Side-chain swaps in a nanobody against a YbjN domain-containing protein

The target was a YbjN domain-containing protein from Eubacteriales, possibly a single domain of it: MDFEKRKFEVMDSLRDADLLESFDILEDDHQALLLRTYQKIDETQAHCIISIIMSSDSAYSLIYYVFAKLADFSKQSTIIEFLNKLNNDSILMKYYIDEQNHIVGAINYIGIDTNFNSSEFINLMEIGFSEIIDAYNKIKNLI

The starting binder was this nanobody, numbered sequentially rather than by an antibody scheme: QVQLQESGGGLVQPGGSLRLSCAASGTGASLDHAGWYRQAPGKERELVASIYPFDETYYAESVEGRFTISRDNVKNTLYLQMNSLKPEDTAMYYCRDGDSNSWGQGTQVTVSS

Structure prediction before any mutation:
Amino acid sequence: MDFEKRKFEVMDSLRDADLLESFDILEDDHQALLLRTYQKIDETQAHCIISIIMSSDSAYSLIYYVFAKLADFSKQSTIIEFLNKLNNDSILMKYYIDEQNHIVGAINYIGIDTNFNSSEFINLMEIGFSEIIDAYNKIKNLI
Amino acid sequence: QVQLQESGGGLVQPGGSLRLSCAASGTGASLDHAGWYRQAPGKERELVASIYPFDETYYAESVEGRFTISRDNVKNTLYLQMNSLKPEDTAMYYCRDGDSNSWGQGTQVTVSS
């Protein structure tokens, strides 16, 4: 009941922001919601994958950004040092290299029942994307 | 405008293989965000596989391990390699470009003995 309500409210908030049609609905069942879209970073050729991940057995809803890939492994230490600097400066985002060598940012939103606010959640996604644009512009010459 | 043309469908026996192709043309045709969908008679169109930048992919549970999505950026063509085909894979298969929200006309895949 509560999870189905959270899913509906997230999709409704995306619709109200004119964003829902840009998202693929990859999973939508009683246990999970996985929404994914792709956005270009401003007027560059750079890309960002944005995923919204929700689960019925978790109080966390995740916004996950993939904005680069570590293709040249010799640059790993330099990239890790840079991500540490981004993490020191960020209030909102966790930056890391994932198991597929993607350079990613993640936001965890905690809320269920009356504490879940879908408008705040979607606002965090949009604010997070603005931070990703800045992060990409700082890292693009290292990758 | 992006134009999409599917090919490669046909009749195949259970356990067989087919490779679908989707040629994209027109201004802005990049297939950075693209996918394959299918629709069986009397059913809703469903996602089969999608591909994103950084070679991120997603597969419906019903086809994972059997189907492979890929693209050739030089030929501007999206592919779906379908192995171990089953009768329940019988459907019209459609290619979609996510950036332009364009669809092809579809190619029929029929799996029967």

All structures and binding effects described here were computed, and none is an experimental finding.

The first mutant carried Y52W in the binder's CDR2, where the tyrosine had hydrogen-bonded to target D24 and rested against R36 and I49. Following the swap, the complex showed improved predicted binding, and this mutant became the current lead. The tryptophan gave up the hydrogen bond but spread over target D24, L26, R36, T37, Y38 and I49. Broader coverage of these strands probably outweighed the lost bond.

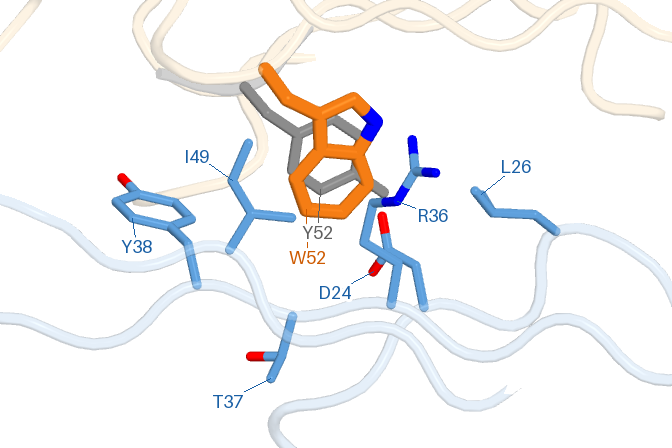
Y52W near target D24, L26, R36, T37, Y38 and I49, with the old side chain in gray, the new one in orange and target residues in blue. The close-ups each come from a single predicted structure, whose polar contacts are dashed; some don't hold up in repeat predictions, and the text doesn't count them.

F54Y altered a CDR2 phenylalanine that lay against target H47, I49, V66, F67, A68 and H102, with a hydrogen bond from its backbone to H102. The mutant's predicted grip was about as tight as before, and the current lead stood. The tyrosine kept most contacts and added hydrogen bonds to the backbone of target H47 and F67. These may only have repaid the cost of taking a hydroxyl out of water.

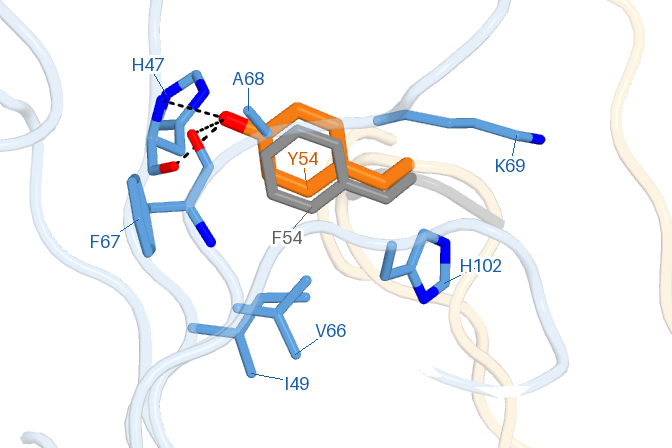
F54Y among target H47, I49, V66, F67, A68, K69 and H102.

E56L replaced a CDR2 glutamate that formed a salt bridge with target R36, hydrogen-bonded to H102 and touched I49. Taken on its own, the swap appeared to favor binding in the model, and it was carried forward. The leucine lay against the same three residues without either polar bond. A nonpolar side chain probably suited I49 and the hydrocarbon stem of R36 better than a partly buried charge did.

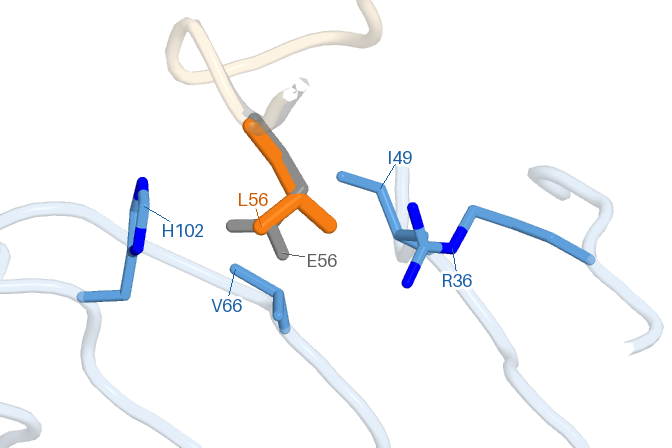
E56L beside target R36, I49, V66 and H102.

D99S shortened a CDR3 aspartate that leaned on target Y38 and hydrogen-bonded to it. Carrying this swap, the binder formed a predicted interaction that roughly matched that of the current lead, which was retained. The serine only grazed Y38, suggesting that the aspartate's contact had contributed little.

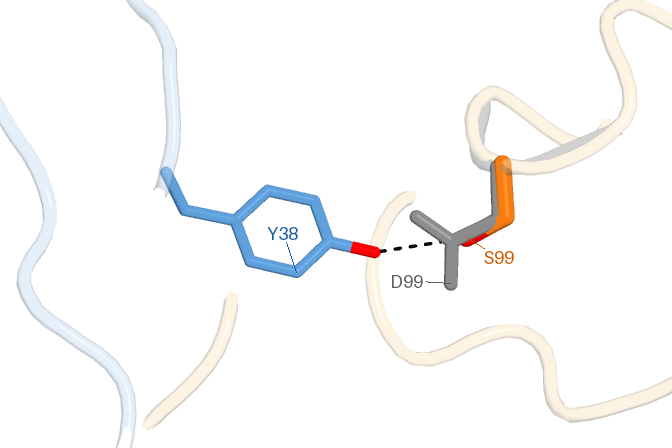
D99S next to target Y38.

F54W enlarged the binder ring that, in the current lead, met target I49, V66, F67, A68, K69 and H102. Once the swap was made, the binder was predicted to bind much as before, and F54 stayed. The tryptophan preserved the backbone bond to target H102 and added a hydrogen bond to the H47 backbone, but no longer rested against H102. The site seemed to accommodate a larger ring without rewarding it.

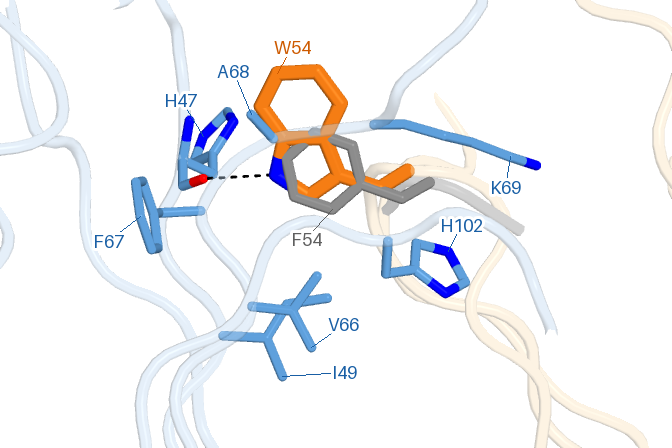
F54W among target H47, I49, V66, F67, A68, K69 and H102.

The next mutant combined P53G and T57V in CDR2. The proline had sat against target Y38 and I49, while the threonine had only brushed R36. Following these swaps, the complex showed severely impaired predicted binding, and both were discarded. The glycine scarcely reached I49, and the valine made no consistent contact. Hydrogen bonds from binder Y58 to target E27 and from binder D99 to target Y38 also disappeared. Losing the proline's surface and rigidity may have loosened the loop, but neither swap was tested alone.

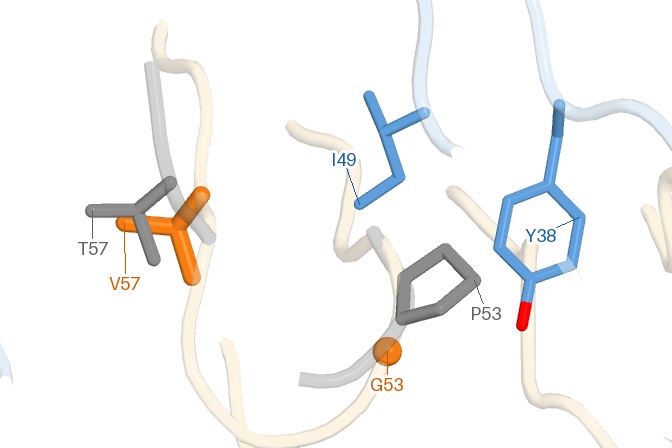
P53G and T57V, with target Y38 and I49.

W52H put a smaller, more polar ring in place of the binder tryptophan spanning target D24, L26, R36, T37 and Y38. The mutant's predicted grip was far looser than before, so W52 was kept. The complex could not be modelled reliably, leaving the histidine's contacts unknown. Together with the earlier gain from Y52W, this suggested that the position needed a broad ring surface.

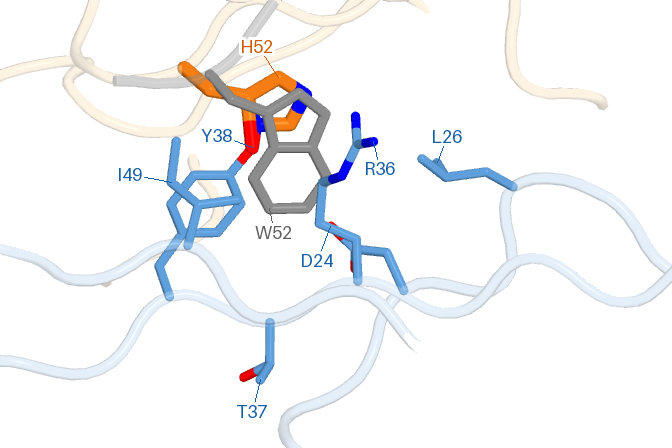
W52H near target D24, L26, R36, T37, Y38 and I49.

F54H introduced histidine where the binder's phenylalanine met target I49, V66, F67, A68, K69 and H102. Taken on its own, the swap appeared to disfavor predicted binding heavily, and it was dropped. No dependable binding arrangement emerged. Since tyrosine and tryptophan had been tolerated, histidine was probably too small or too polar for this largely hydrophobic patch.

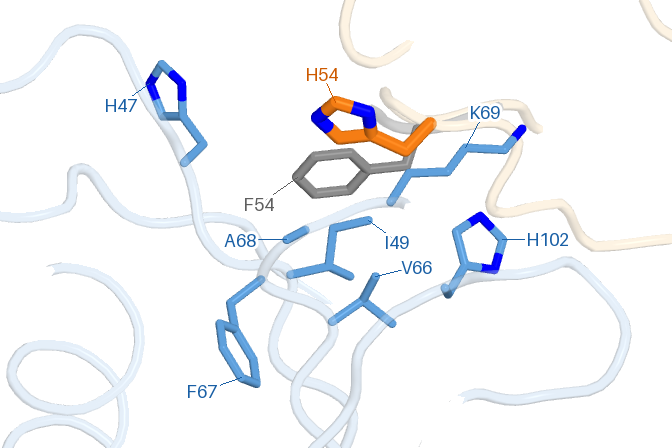
F54H, overlaid on the earlier design's pose, with target H47, I49, V66, F67, A68, K69 and H102.

F54I and L56H together changed the same binder phenylalanine and the nearby leucine, which touched target R36, I49 and H102. Carrying both, the binder formed a predicted interaction far weaker than that of the current lead, and neither was kept. Its placement on the target was too uncertain to assign contacts. Removing a flat ring and making its neighbor polar could each have disrupted the cover over target I49, but their effects could not be separated.

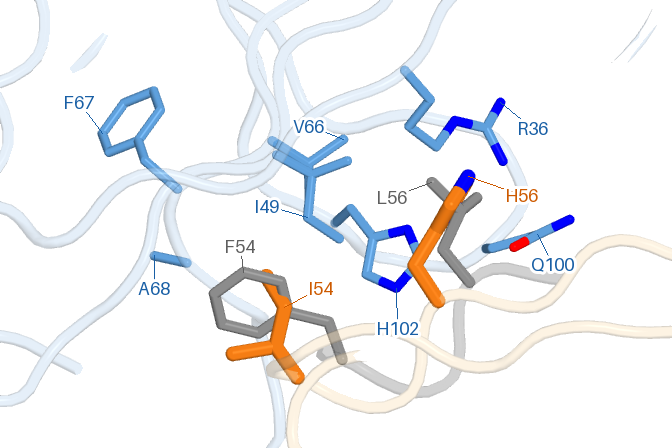
F54I and L56H, with target R36, I49, V66, F67, A68, Q100 and H102.

H33W enlarged a CDR1 histidine that hydrogen-bonded to target D24 and touched Y38. Once this swap was made, the binder was predicted to bind more loosely, and the current lead was unchanged. The tryptophan retained both interactions and also pressed against D24, so the contacts did not explain the decline. Crowding by the bulkier ring was one possibility.

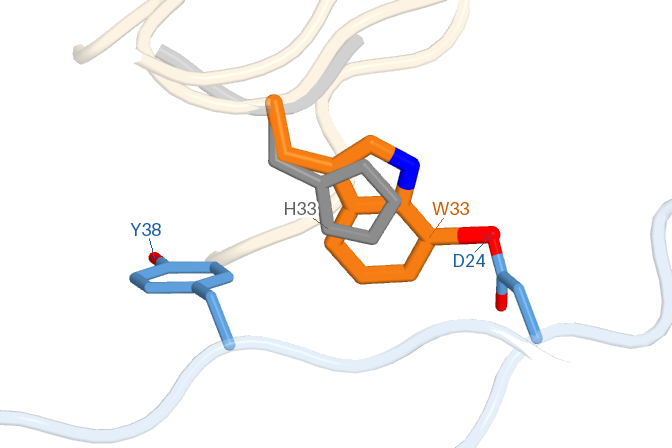
H33W beside target D24 and Y38.

R96I replaced the CDR3 arginine that formed a salt bridge with target D24. Following the swap, the complex showed impaired predicted binding, and R96 was retained. The isoleucine had no lasting contact with the target. Shorter and uncharged, it presumably left D24 without a partner for its negative charge.

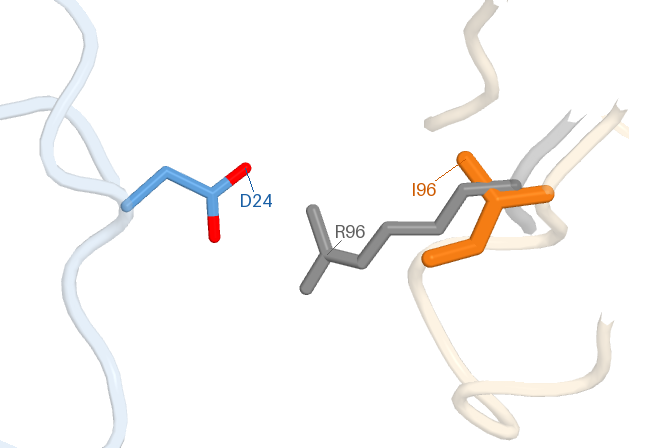
R96I and target D24.

Another mutant paired W52Y with D99L. The binder's tryptophan had covered target D24, L26, R36, T37 and Y38, and its aspartate had hydrogen-bonded to Y38. This mutant's predicted grip was much looser than that of the current lead, and it was set aside. The tyrosine returned to its original D24 hydrogen bond and its contacts with R36 and I49, while the leucine lay against Y38. Binder D32 gained contact with target Y38, but binder Y58 lost its bond to target E27. Reversing the favorable Y52W probably accounted for part of the drop, although the share due to D99L was unresolved.

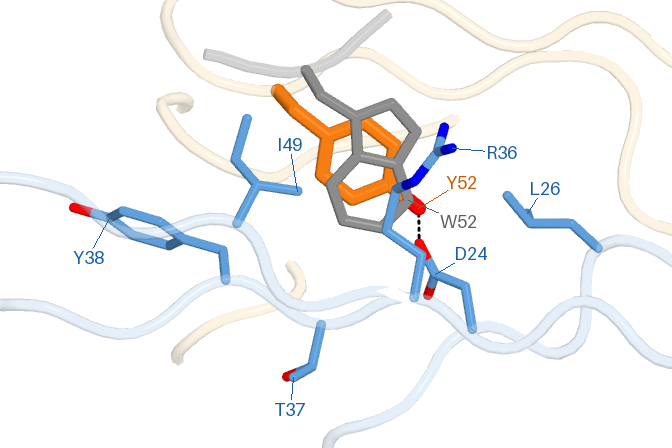
W52Y near target D24, L26, R36, T37, Y38 and I49.

T57H changed the CDR2 threonine that made only glancing contact with target R36. Taken on its own, the swap appeared strongly unfavorable to predicted binding and was not kept. The binder could not be placed with confidence. So slight an original contact did not explain the loss, though the small, branched threonine may have helped shape the loop between binder L56 and Y58.

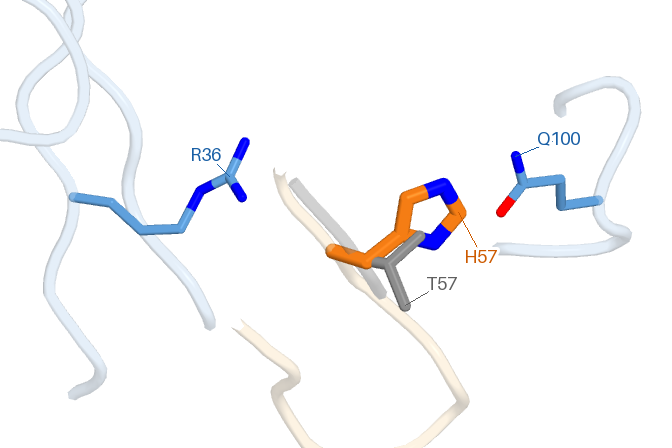
T57H, overlaid on the earlier design's pose, with target R36 and Q100.

F54W was then combined with D99F, changing both the binder ring beside target I49 and V66 through K69 and the aspartate bonded to target Y38. Carrying the pair, the binder formed a weaker predicted interaction than the current lead, which stayed in place. The tryptophan sat much as it had alone, with an added contact to target A46, whereas F99 hardly met Y38. Because F54W alone had been neutral, D99F was the likelier cause. Serine had lost the same hydrogen bond without penalty, which pointed to the phenylalanine's bulk or hydrophobicity.

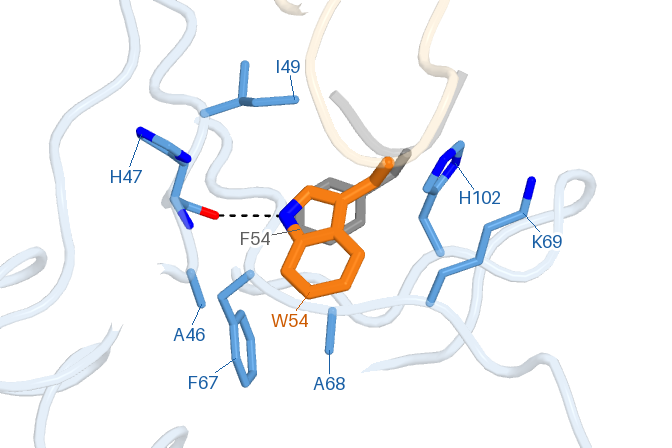
F54W among target A46, H47, I49, F67, A68, K69 and H102.

H33V was tested with D55Q. The CDR1 histidine had bonded to target D24 and touched Y38, and the CDR2 aspartate had just reached target K69. With both swaps in place, the binder was predicted to bind more loosely, and neither went forward. The valine kept only the Y38 contact, while the glutamine hydrogen-bonded to K69. Binder W52 gained contact with target I49, and binder Y58 lost its bond to target E27. The missing bonds to D24 and E27 may have outweighed the additions, but neither swap could be singled out.

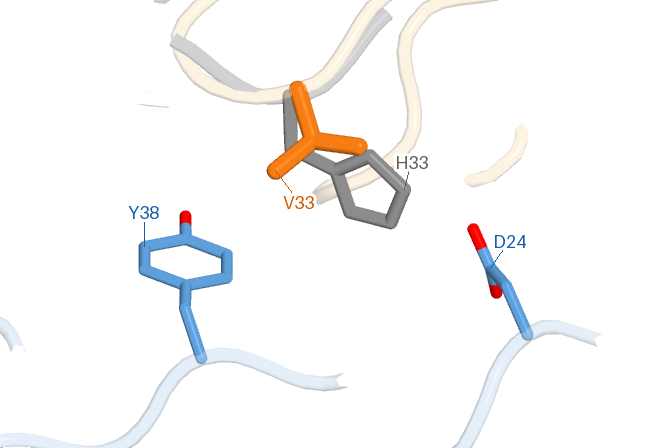
H33V beside target D24 and Y38.

S50D was paired with D99S. The CDR2 serine had lightly touched target L26, and the CDR3 aspartate had hydrogen-bonded to target Y38. Following these swaps, the complex showed improved predicted binding, and the mutant became the current lead. S99 again only grazed Y38, while D50 sat close to the like charge of target D24. As D99S alone had been neutral, the gain probably came from S50D or from the combination. The contacts did not account for it, since neighboring carboxylates would ordinarily repel.

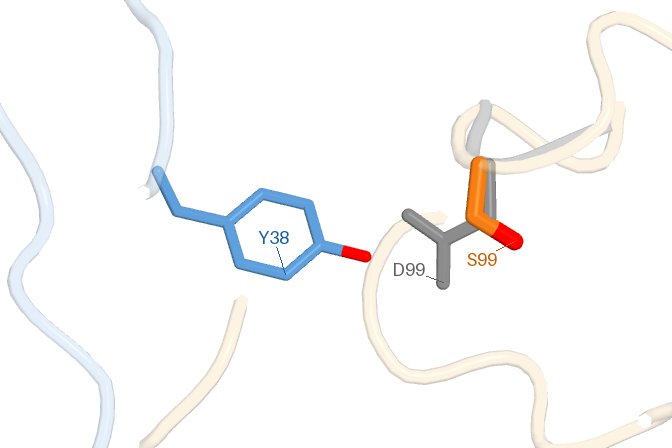
D99S next to target Y38.

R96L, made on this lead, replaced the binder arginine that still formed a salt bridge with target D24. The mutant's predicted grip was far looser than before, and the swap was rejected. The leucine made no stable target contact, and binder F54 no longer lay against target H102. As with R96I, loss of the salt bridge was the likely cause. The positive charge may have mattered more with binder D50 now near D24, although the two mutants also differed in their replacement side chain.

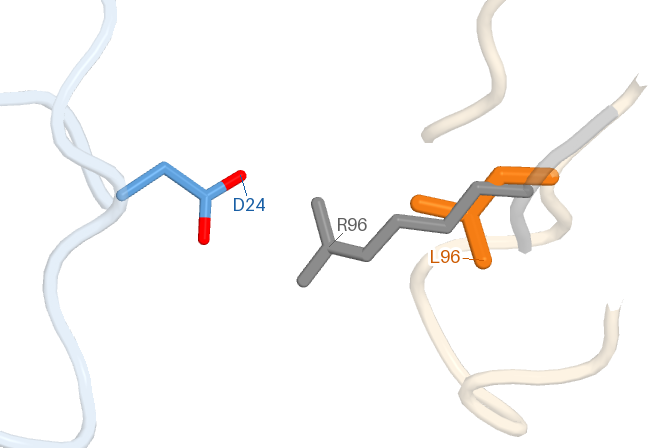
R96L and target D24.

The best design overall carried S50D, Y52W, E56L and D99S. It had a confidently modelled interface and was predicted to bind far better than the starting nanobody.

Its sequence was: QVQLQESGGGLVQPGGSLRLSCAASGTGASLDHAGWYRQAPGKERELVADIWPFDLTYYAESVEGRFTISRDNVKNTLYLQMNSLKPEDTAMYYCRDGSSNSWGQGTQVTVSS

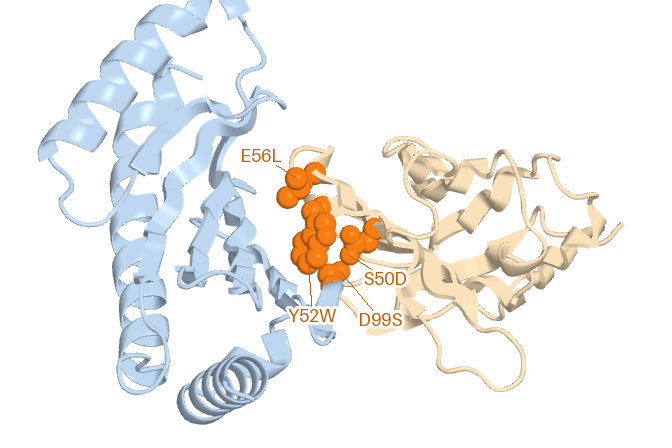
The final complex, with the target in pale blue, the binder in pale orange and side chains that differ from the start as orange spheres.

Overall, the predictions favored broad, mostly nonpolar coverage of the target's strands by CDR2. They preferred tryptophan at binder position 52, across target D24, L26 and R36 through Y38, and leucine over glutamate at 56, against target R36, I49 and H102. Position 54 called for a sizeable aromatic ring beside target I49 and V66 through K69, with phenylalanine, tyrosine and tryptophan about equal. Target D24 was best served by the binder's R96 salt bridge and H33 hydrogen bond. Aspartate at binder position 50 also appeared helpful alongside S99, for reasons that remained unclear. Binder P53 lay against target Y38, H47 and I49, and binder Y58 against L26, E27 and L34, but neither was varied alone.

The predictions argued against histidine at binder positions 52, 54 and 57, tryptophan at 33, aliphatic replacements for R96 and probably phenylalanine at 99, where serine sufficed. Extra hydrogen bonds at 54 brought no predicted gain, whereas the favored swaps at 52 and 56 each traded polar bonds for nonpolar contact.